Side-chain swaps in a minibinder against a Bacteroidota luciferase domain-containing protein

A phenylalanine on a surface loop was the landmark of this site on the target, a luciferase domain-containing protein from Bacteroidota. Another loop offered a tyrosine, and nearby strands carried histidines and a tryptophan. All structures and binding effects described here were computed, and none should be taken as an experimental finding.

Target sequence: MKLEEKGPIQPPPVLTGPGQQTAAAVRSWPAVIAATHWDLFDRARVDGADFYVGEAELGHIHLNGEVHLAATRALGVPLVQQGLASPLPYGAQRGDWVSFRIRTDADAAHATWLFQLNYDRLRGVPLEALTAQLQAGRRR

Starting binder: MKKLKVVLTSFSDGSMQIEVFNSKGKLIGKYNIKKAKTNRETQDNFVAAVKEVLKKLTPEGQEILKEAAEIIVEASESGELVTLEADLPAKNQ

Backbone model:
Amino acid sequence: MKLEEKGPIQPPPVLTGPGQQTAAAVRSWPAVIAATHWDLFDRARVDGADFYVGEAELGHIHLNGEVHLAATRALGVPLVQQGLASPLPYGAQRGDWVSFRIRTDADAAHATWLFQLNYDRLRGVPLEALTAQLQAGRRR
Amino acid sequence: MKKLKVVLTSFSDGSMQIEVFNSKGKLIGKYNIKKAKTNRETQDNFVAAVKEVLKKLTPEGQEILKEAAEIIVEASESGELVTLEADLPAKNQ
């Protein structure tokens, strides 16, 4: 969904845990738009930070540190298969979206890496190069 | 601990469906959400239907269903046929 269709476009909140490290990094990347992620069920309630590249959603970080990343199947399937992200908890096995929970500083670094991979995809990096980046992250 | 199985479906035409099953597998609720003139209106109609199901769930179950609903909304905008299901903690009556 386009950012303006979700609700008023406002600066994202400052997250209270390690997820703020990820949010600050992603927000600094060229062409990234950061905004408030509104609760779908109460569009006046802040639920986290949204990140967009143009009109394409990169992903979002909820107030509780849960990341949902719009990875597509080409990235999402290997990310889940290699244990680098979680499948969505509701039986969705298509891999279009992946999840990751930020609880620690190390989690924040990993989440930043997940966002970077998807950011590179949205910026036009070819799948072969993205696959190589995924393998390099696995070795870290 | 009472559970309900909730099944959310997005269809390629932008419509959505919600099915609710009790612990015995009986269908106890079904909501069909037609595509409206705008994405916002379609989503508002879907959210209204989800809110009826939320009333039957514990706070934990509500959190899970809201996350699943957000994903279904994203899938419906891309025209993907996606089905999500979860066994969710429900309020005892």

The 93-residue binder laid its first helix against the target's Leu40, Phe41 and Arg43. Its second helix reached the target's Phe41, His60, His68, Tyr90 and Trp97, while its fourth strand paired with the backbone of Tyr90. Each design was built on, and compared with, the best one so far, called the template.

1. With lysine in place of Asn39 in the binder's first helix and glutamine in place of Glu77 in its second, the predicted interaction was essentially unaffected. Asn39 had only grazed the target's Glu5, whereas lysine formed a salt bridge with it. Gln77 removed a negative charge near Glu5 but gave up the hydrogen bond and packing with target Met1. Gains and losses may have cancelled, and the template stayed.

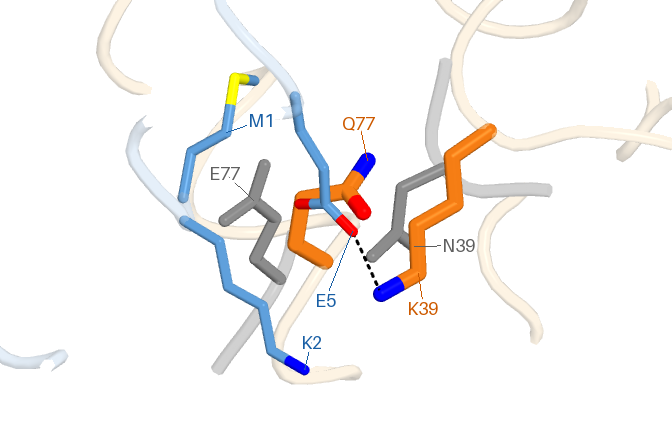
Binder Lys39 and Gln77 (orange) and the side chains they replaced (gray), with target Met1, Lys2 and Glu5 (blue). The close-ups each come from a single predicted structure, whose polar contacts are dashed; the text goes by what most predictions agree on, which may be fewer bonds.

2. The design with aspartate in place of Lys66 and leucine in place of Glu70 lost a great deal of predicted strength. In the template's second helix, Lys66 had rested on the target's Phe41, and Glu70 had hydrogen-bonded to its His37 and His60. The new binder could not be placed reliably, so there were no contacts from which to assign blame.

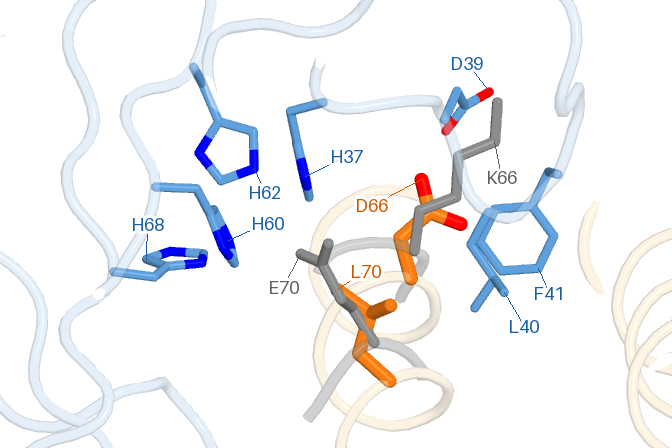
The Asp66 and Leu70 swaps, with target Phe41, His37, His60 and their neighbours.

3. Glutamine in place of both Lys66 and Glu77: predicted binding deteriorated. Gln66 still lay against the target's Phe41, and Gln77 touched its Met1 and hydrogen-bonded to its Glu5. Elsewhere, binder Glu70 lost its bond to target His37, and packing on target Tyr90 thinned. Gln77 and that same thinning had been tolerated in design 1, which cast some suspicion on the swap at 66.

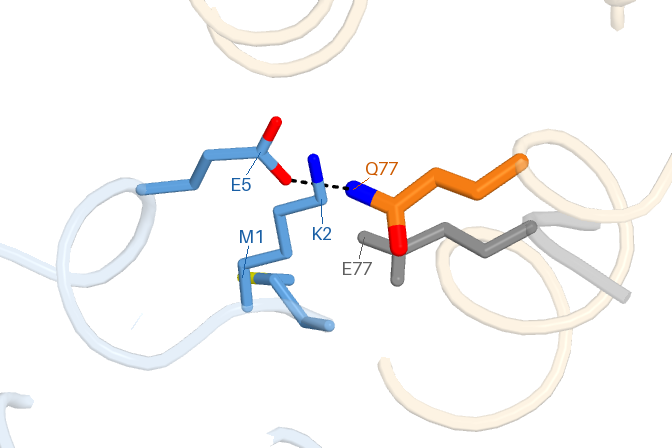
Glutamine in place of Glu77, beside target Met1, Lys2 and Glu5.

4. Once proline was put in place of Lys34 and histidine in place of Glu74, the modelled interaction remained much as in the template. Position 34, in a binder loop, made no lasting contact either way. His74, in the second helix, kept the packing on target Trp97, removed an acid near target Glu57 and hydrogen-bonded to target His68. The contacts did not explain why this brought no gain, and neither swap was kept.

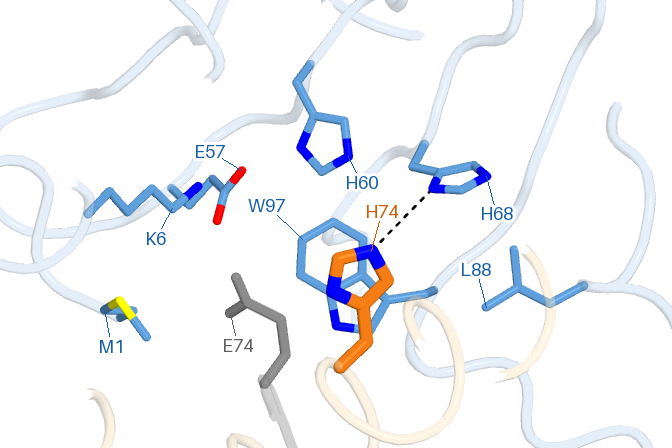
Histidine in place of Glu74, among target Glu57, His60, His68 and Trp97.

5. With leucine in place of both Ile71 and Glu74, interaction with the target was predicted to be favoured. Leu71 retained the isoleucine's contacts with the target's Leu88 and Tyr90 and added Pro89. Leu74 shed the charge near target Glu57 and settled against the target's His60, His68 and Trp97, rings that plausibly suited a nonpolar partner. Binder Glu80 also gained a salt bridge to target Arg73. The swaps shared the credit, and this design became the template.

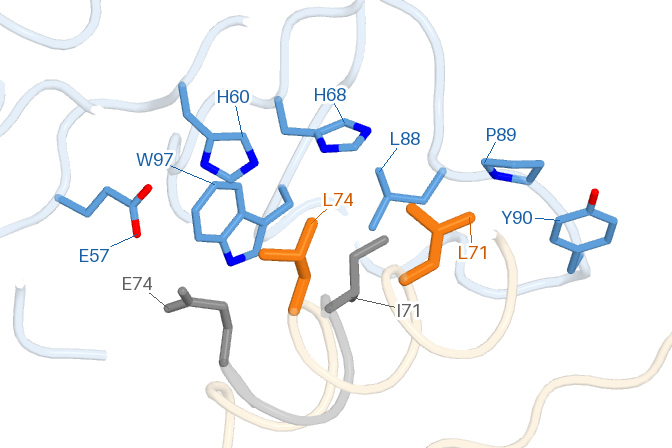
The Leu71 and Leu74 swaps, with target His60, His68, Leu88, Pro89, Tyr90 and Trp97.

6. The design with phenylalanine in place of both Gln43 and Leu71 lost predicted strength against the template. In the first helix, Phe43 still touched target Met1 but could not make the glutamine's hydrogen bond to target Arg43. Phe71 met the same partners as leucine, yet neighbouring Leu74 came away from the target's His60 and His68, perhaps because the larger ring propped the helix up.

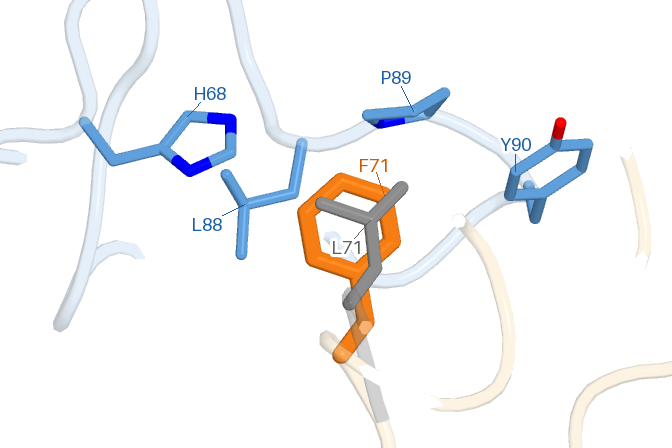
Phenylalanine in place of Leu71, with target His68, Leu88, Pro89 and Tyr90.

7. Leucine in place of Ile64 and phenylalanine in place of Glu67: computed binding deteriorated sharply. Both original second-helix residues had leaned on the target's Tyr90, with Glu67 also hydrogen-bonding to it. Now the binder shifted, Leu64 meeting target Pro89 and Phe67 meeting target His68, Leu88 and Trp97. Binder Leu71 lost Tyr90 too. The new hydrophobic contacts apparently could not replace the helix's hold on that tyrosine.

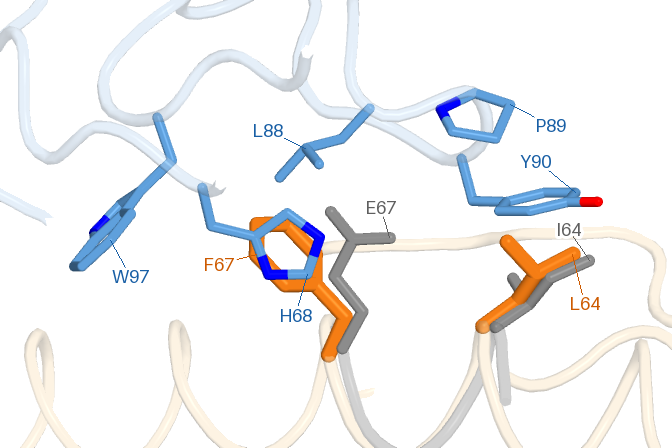
The Leu64 and Phe67 swaps, old binder overlaid on the new pose, with target His68, Pro89, Tyr90 and Trp97.

8. Once proline stood in place of Lys34 and leucine in place of Ala75, the predicted interaction was greatly strengthened. Ala75, in the second helix, had scarcely reached the target's Arg94, but leucine extended to its Leu88, Ala92 and Trp97. Pro34 again had no steady contact and had been part of the neutral design 4, so filling this hydrophobic recess was the likelier cause. Both swaps passed into the template.

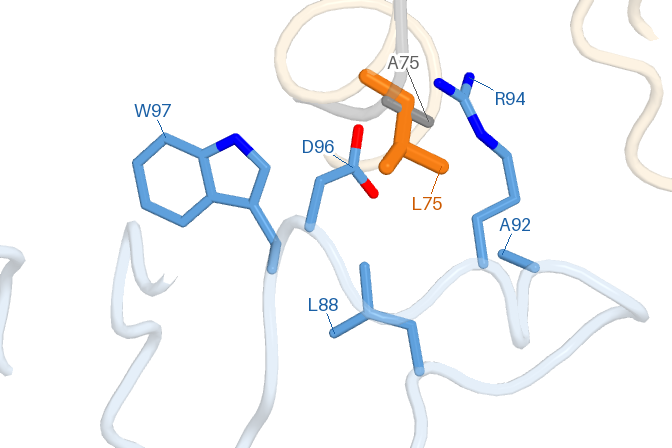
Leucine in place of Ala75, with target Leu88, Ala92, Arg94, Asp96 and Trp97.

9. With lysine in place of both Val50 and Glu67, the modelled interaction was strongly disfavoured. Lys50 still touched the target's Phe41, but its first-helix neighbours Lys51 and Leu54 let go of that residue. Lys67 lay against target Tyr90 without the glutamate's hydrogen bond. Burying charge beside Phe41 and losing that bond could each have been costly.

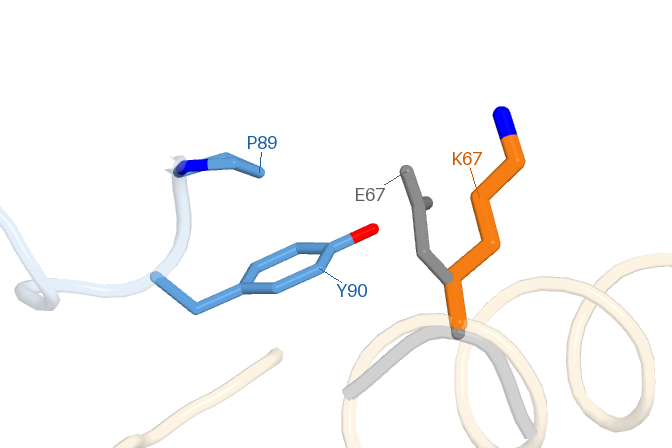
Lysine in place of Glu67, beside target Pro89 and Tyr90.

10. The design with histidine in place of Leu74 and tyrosine in place of Leu75 lost much of the template's predicted strength. His74 left the target's histidines and Trp97 for the backbone of its Met1, while Tyr75 left the recess for target Arg94 and Asp96. The whole binder moved, and its Glu67 parted from target Tyr90. Both newcomers made hydrogen bonds, seemingly a poor exchange for the leucines' packing.

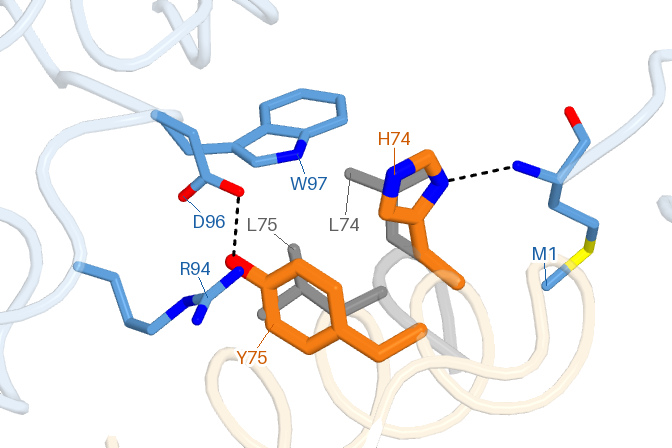
The His74 and Tyr75 swaps, old binder overlaid on the new pose, with target Met1, Arg94, Asp96 and Trp97.

11. Phenylalanine in place of Glu70 and aspartate in place of Glu80: predicted binding held about steady. Glu70 had touched the target's Leu40 while sitting near its acidic Asp39 and Asp47. Phenylalanine removed that repulsion and added packing on target His37, His60, His62 and His68. Asp80, in a binder loop, kept the salt bridge to target Arg94 and added one to target Arg73. Why the richer contacts gave no advantage was unclear, and the template stood.

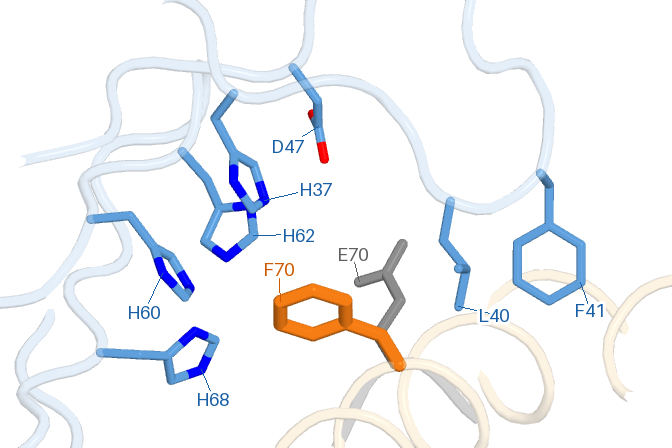
Phenylalanine in place of Glu70, among target His37, Leu40, His60, His62 and His68.

12. Once glutamate was put in place of Leu74 and tyrosine in place of Leu75, the computed interaction was severely undermined. The contacts looked respectable: Glu74 hydrogen-bonded to the target's His60 and His68, and Tyr75 lay against its Leu88, Arg94, Asp96 and Trp97, though no longer Ala92. The cost may have come from stripping water off a carboxylate and accommodating an oversized ring.

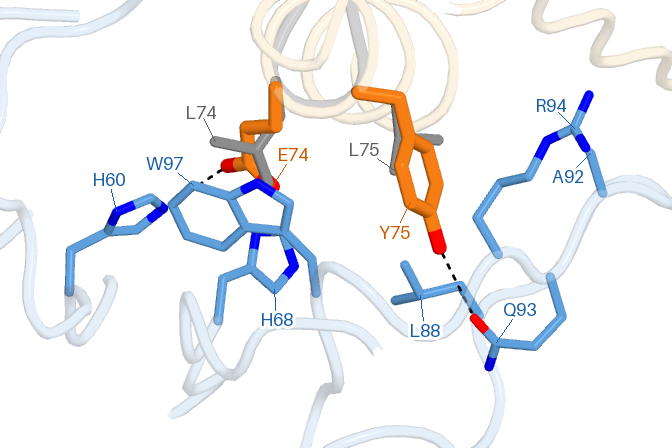
The Glu74 and Tyr75 swaps, with target His60, His68, Leu88, Ala92, Arg94 and Trp97.

13. With tryptophan in place of both Glu67 and Leu74, the predicted interaction was heavily disfavoured. Trp67 abandoned the target's Tyr90 for its Glu66 and His68. Trp74 kept target Trp97 but traded the histidines for target Glu57. The binder changed position, and its Leu71 lost target His68 and Pro89, suggesting that the indoles were too bulky for the original fit.

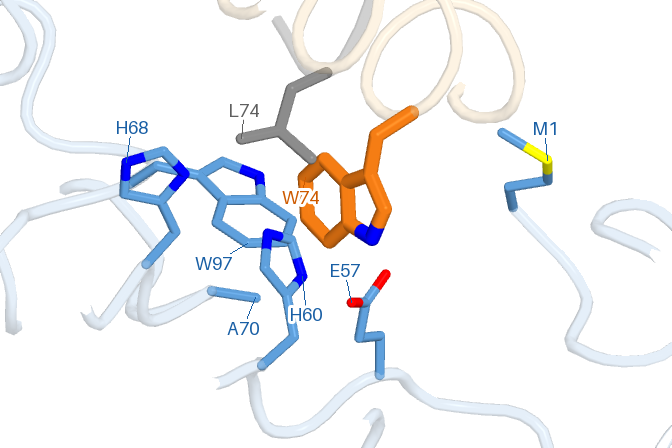
Tryptophan in place of Leu74, with target Glu57, His60, His68 and Trp97.

14. The design with glutamate in place of Lys51 and alanine in place of Leu71 roughly kept the template's predicted strength. Lys51 had lain on target Phe41 and hydrogen-bonded to its backbone, whereas glutamate only brushed it. Ala71 retained the target's Leu88 but fell short of its His68, Pro89 and Tyr90. Binder Leu74 picked up target Leu88, perhaps compensating, though the contacts did not fully explain such tolerance. Neither swap was carried forward.

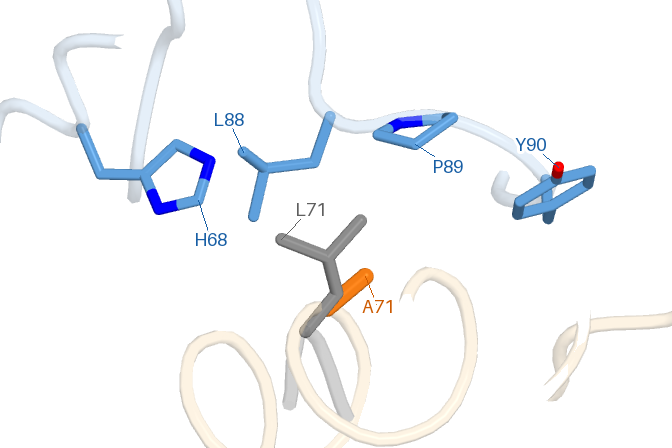
Alanine in place of Leu71, with target His68, Leu88, Pro89 and Tyr90.

15. Tryptophan in place of Val47 and lysine in place of Leu71: modelled binding deteriorated steeply. Trp47 kept the valine's partners, target Leu40 and Phe41, and bonded to the Leu40 backbone, but binder Leu54 lost Phe41. Lys71 hydrogen-bonded to target His68 amid the target's Leu88, Tyr90 and Trp97, while binder Leu74 lost target His60. Crowding along the first helix, a buried charge on the second, or both could have been responsible.

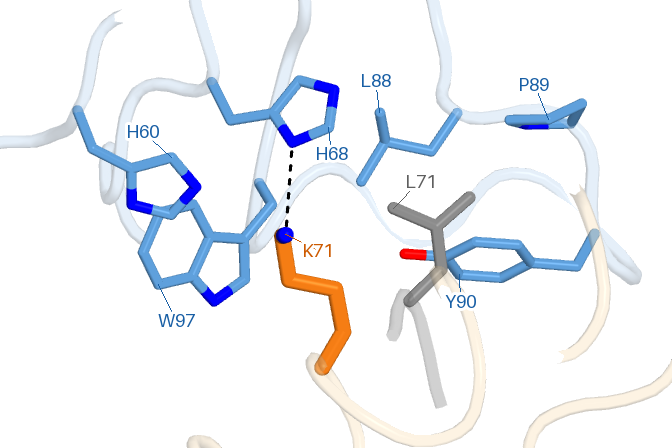
Lysine in place of Leu71, among target His68, Leu88, Tyr90 and Trp97.

16. Once glutamate stood in place of Gln43 and tyrosine in place of Leu75, the predicted interaction was badly undermined. Glu43 turned a hydrogen bond with target Arg43 into a salt bridge but left target Met1. Tyr75 lay outside the recess, against target Asp96, and binder Leu71 and Leu74 loosened from the target's histidines. Tyrosine at 75 had accompanied a large loss with every partner swap, making it the likely culprit, although it was never tried alone.

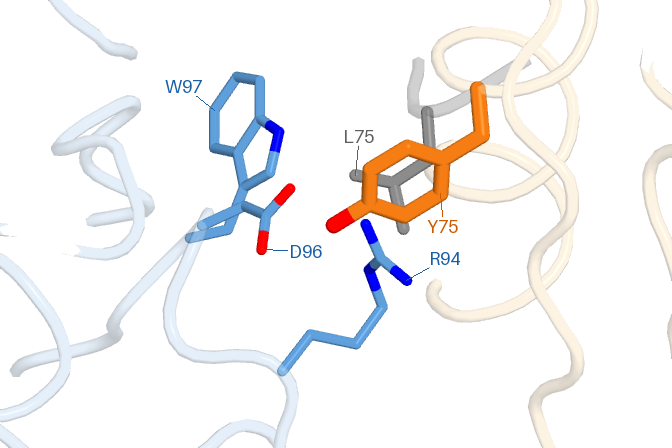
Tyrosine in place of Leu75, old binder overlaid on the new pose, with target Arg94, Asp96 and Trp97.

The best overall was design 8, predicted to bind far better than the start. It carried proline in place of Lys34 and leucine in place of Ile71, Glu74 and Ala75.

Final binder: MKKLKVVLTSFSDGSMQIEVFNSKGKLIGKYNIPKAKTNRETQDNFVAAVKEVLKKLTPEGQEILKEAAELIVLLSESGELVTLEADLPAKNQ

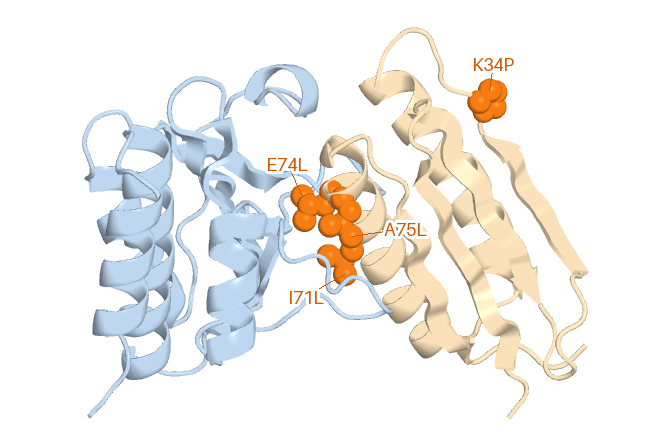
The final complex, with the target pale blue, the binder pale orange and the side chains that differ from the start as orange spheres.

Above all, the predictions favoured medium-sized aliphatic side chains on the binder's second helix: Leu74 against the target's His60, His68 and Trp97, and Leu75 between its Leu88, Ala92 and Trp97. They also favoured keeping binder Ile64 and the hydrogen-bonding Glu67 on target Tyr90, and binder Val47, Val50, Leu54 and Lys66 around target Phe41. Binder position 71 accepted leucine or alanine, position 70 accepted glutamate or phenylalanine, and either acid at 80 paired with target Arg94.

The predictions argued against tyrosine at binder position 75, polar or bulky replacements for Leu74, aromatics or lysine at 67 and 71, tryptophan at 47 and lysine at 50. Because the swaps came in pairs, each of these preferences remained an inference. Across the series, added hydrogen bonds and salt bridges seemed to do less for predicted binding than nonpolar side chains sized to fit.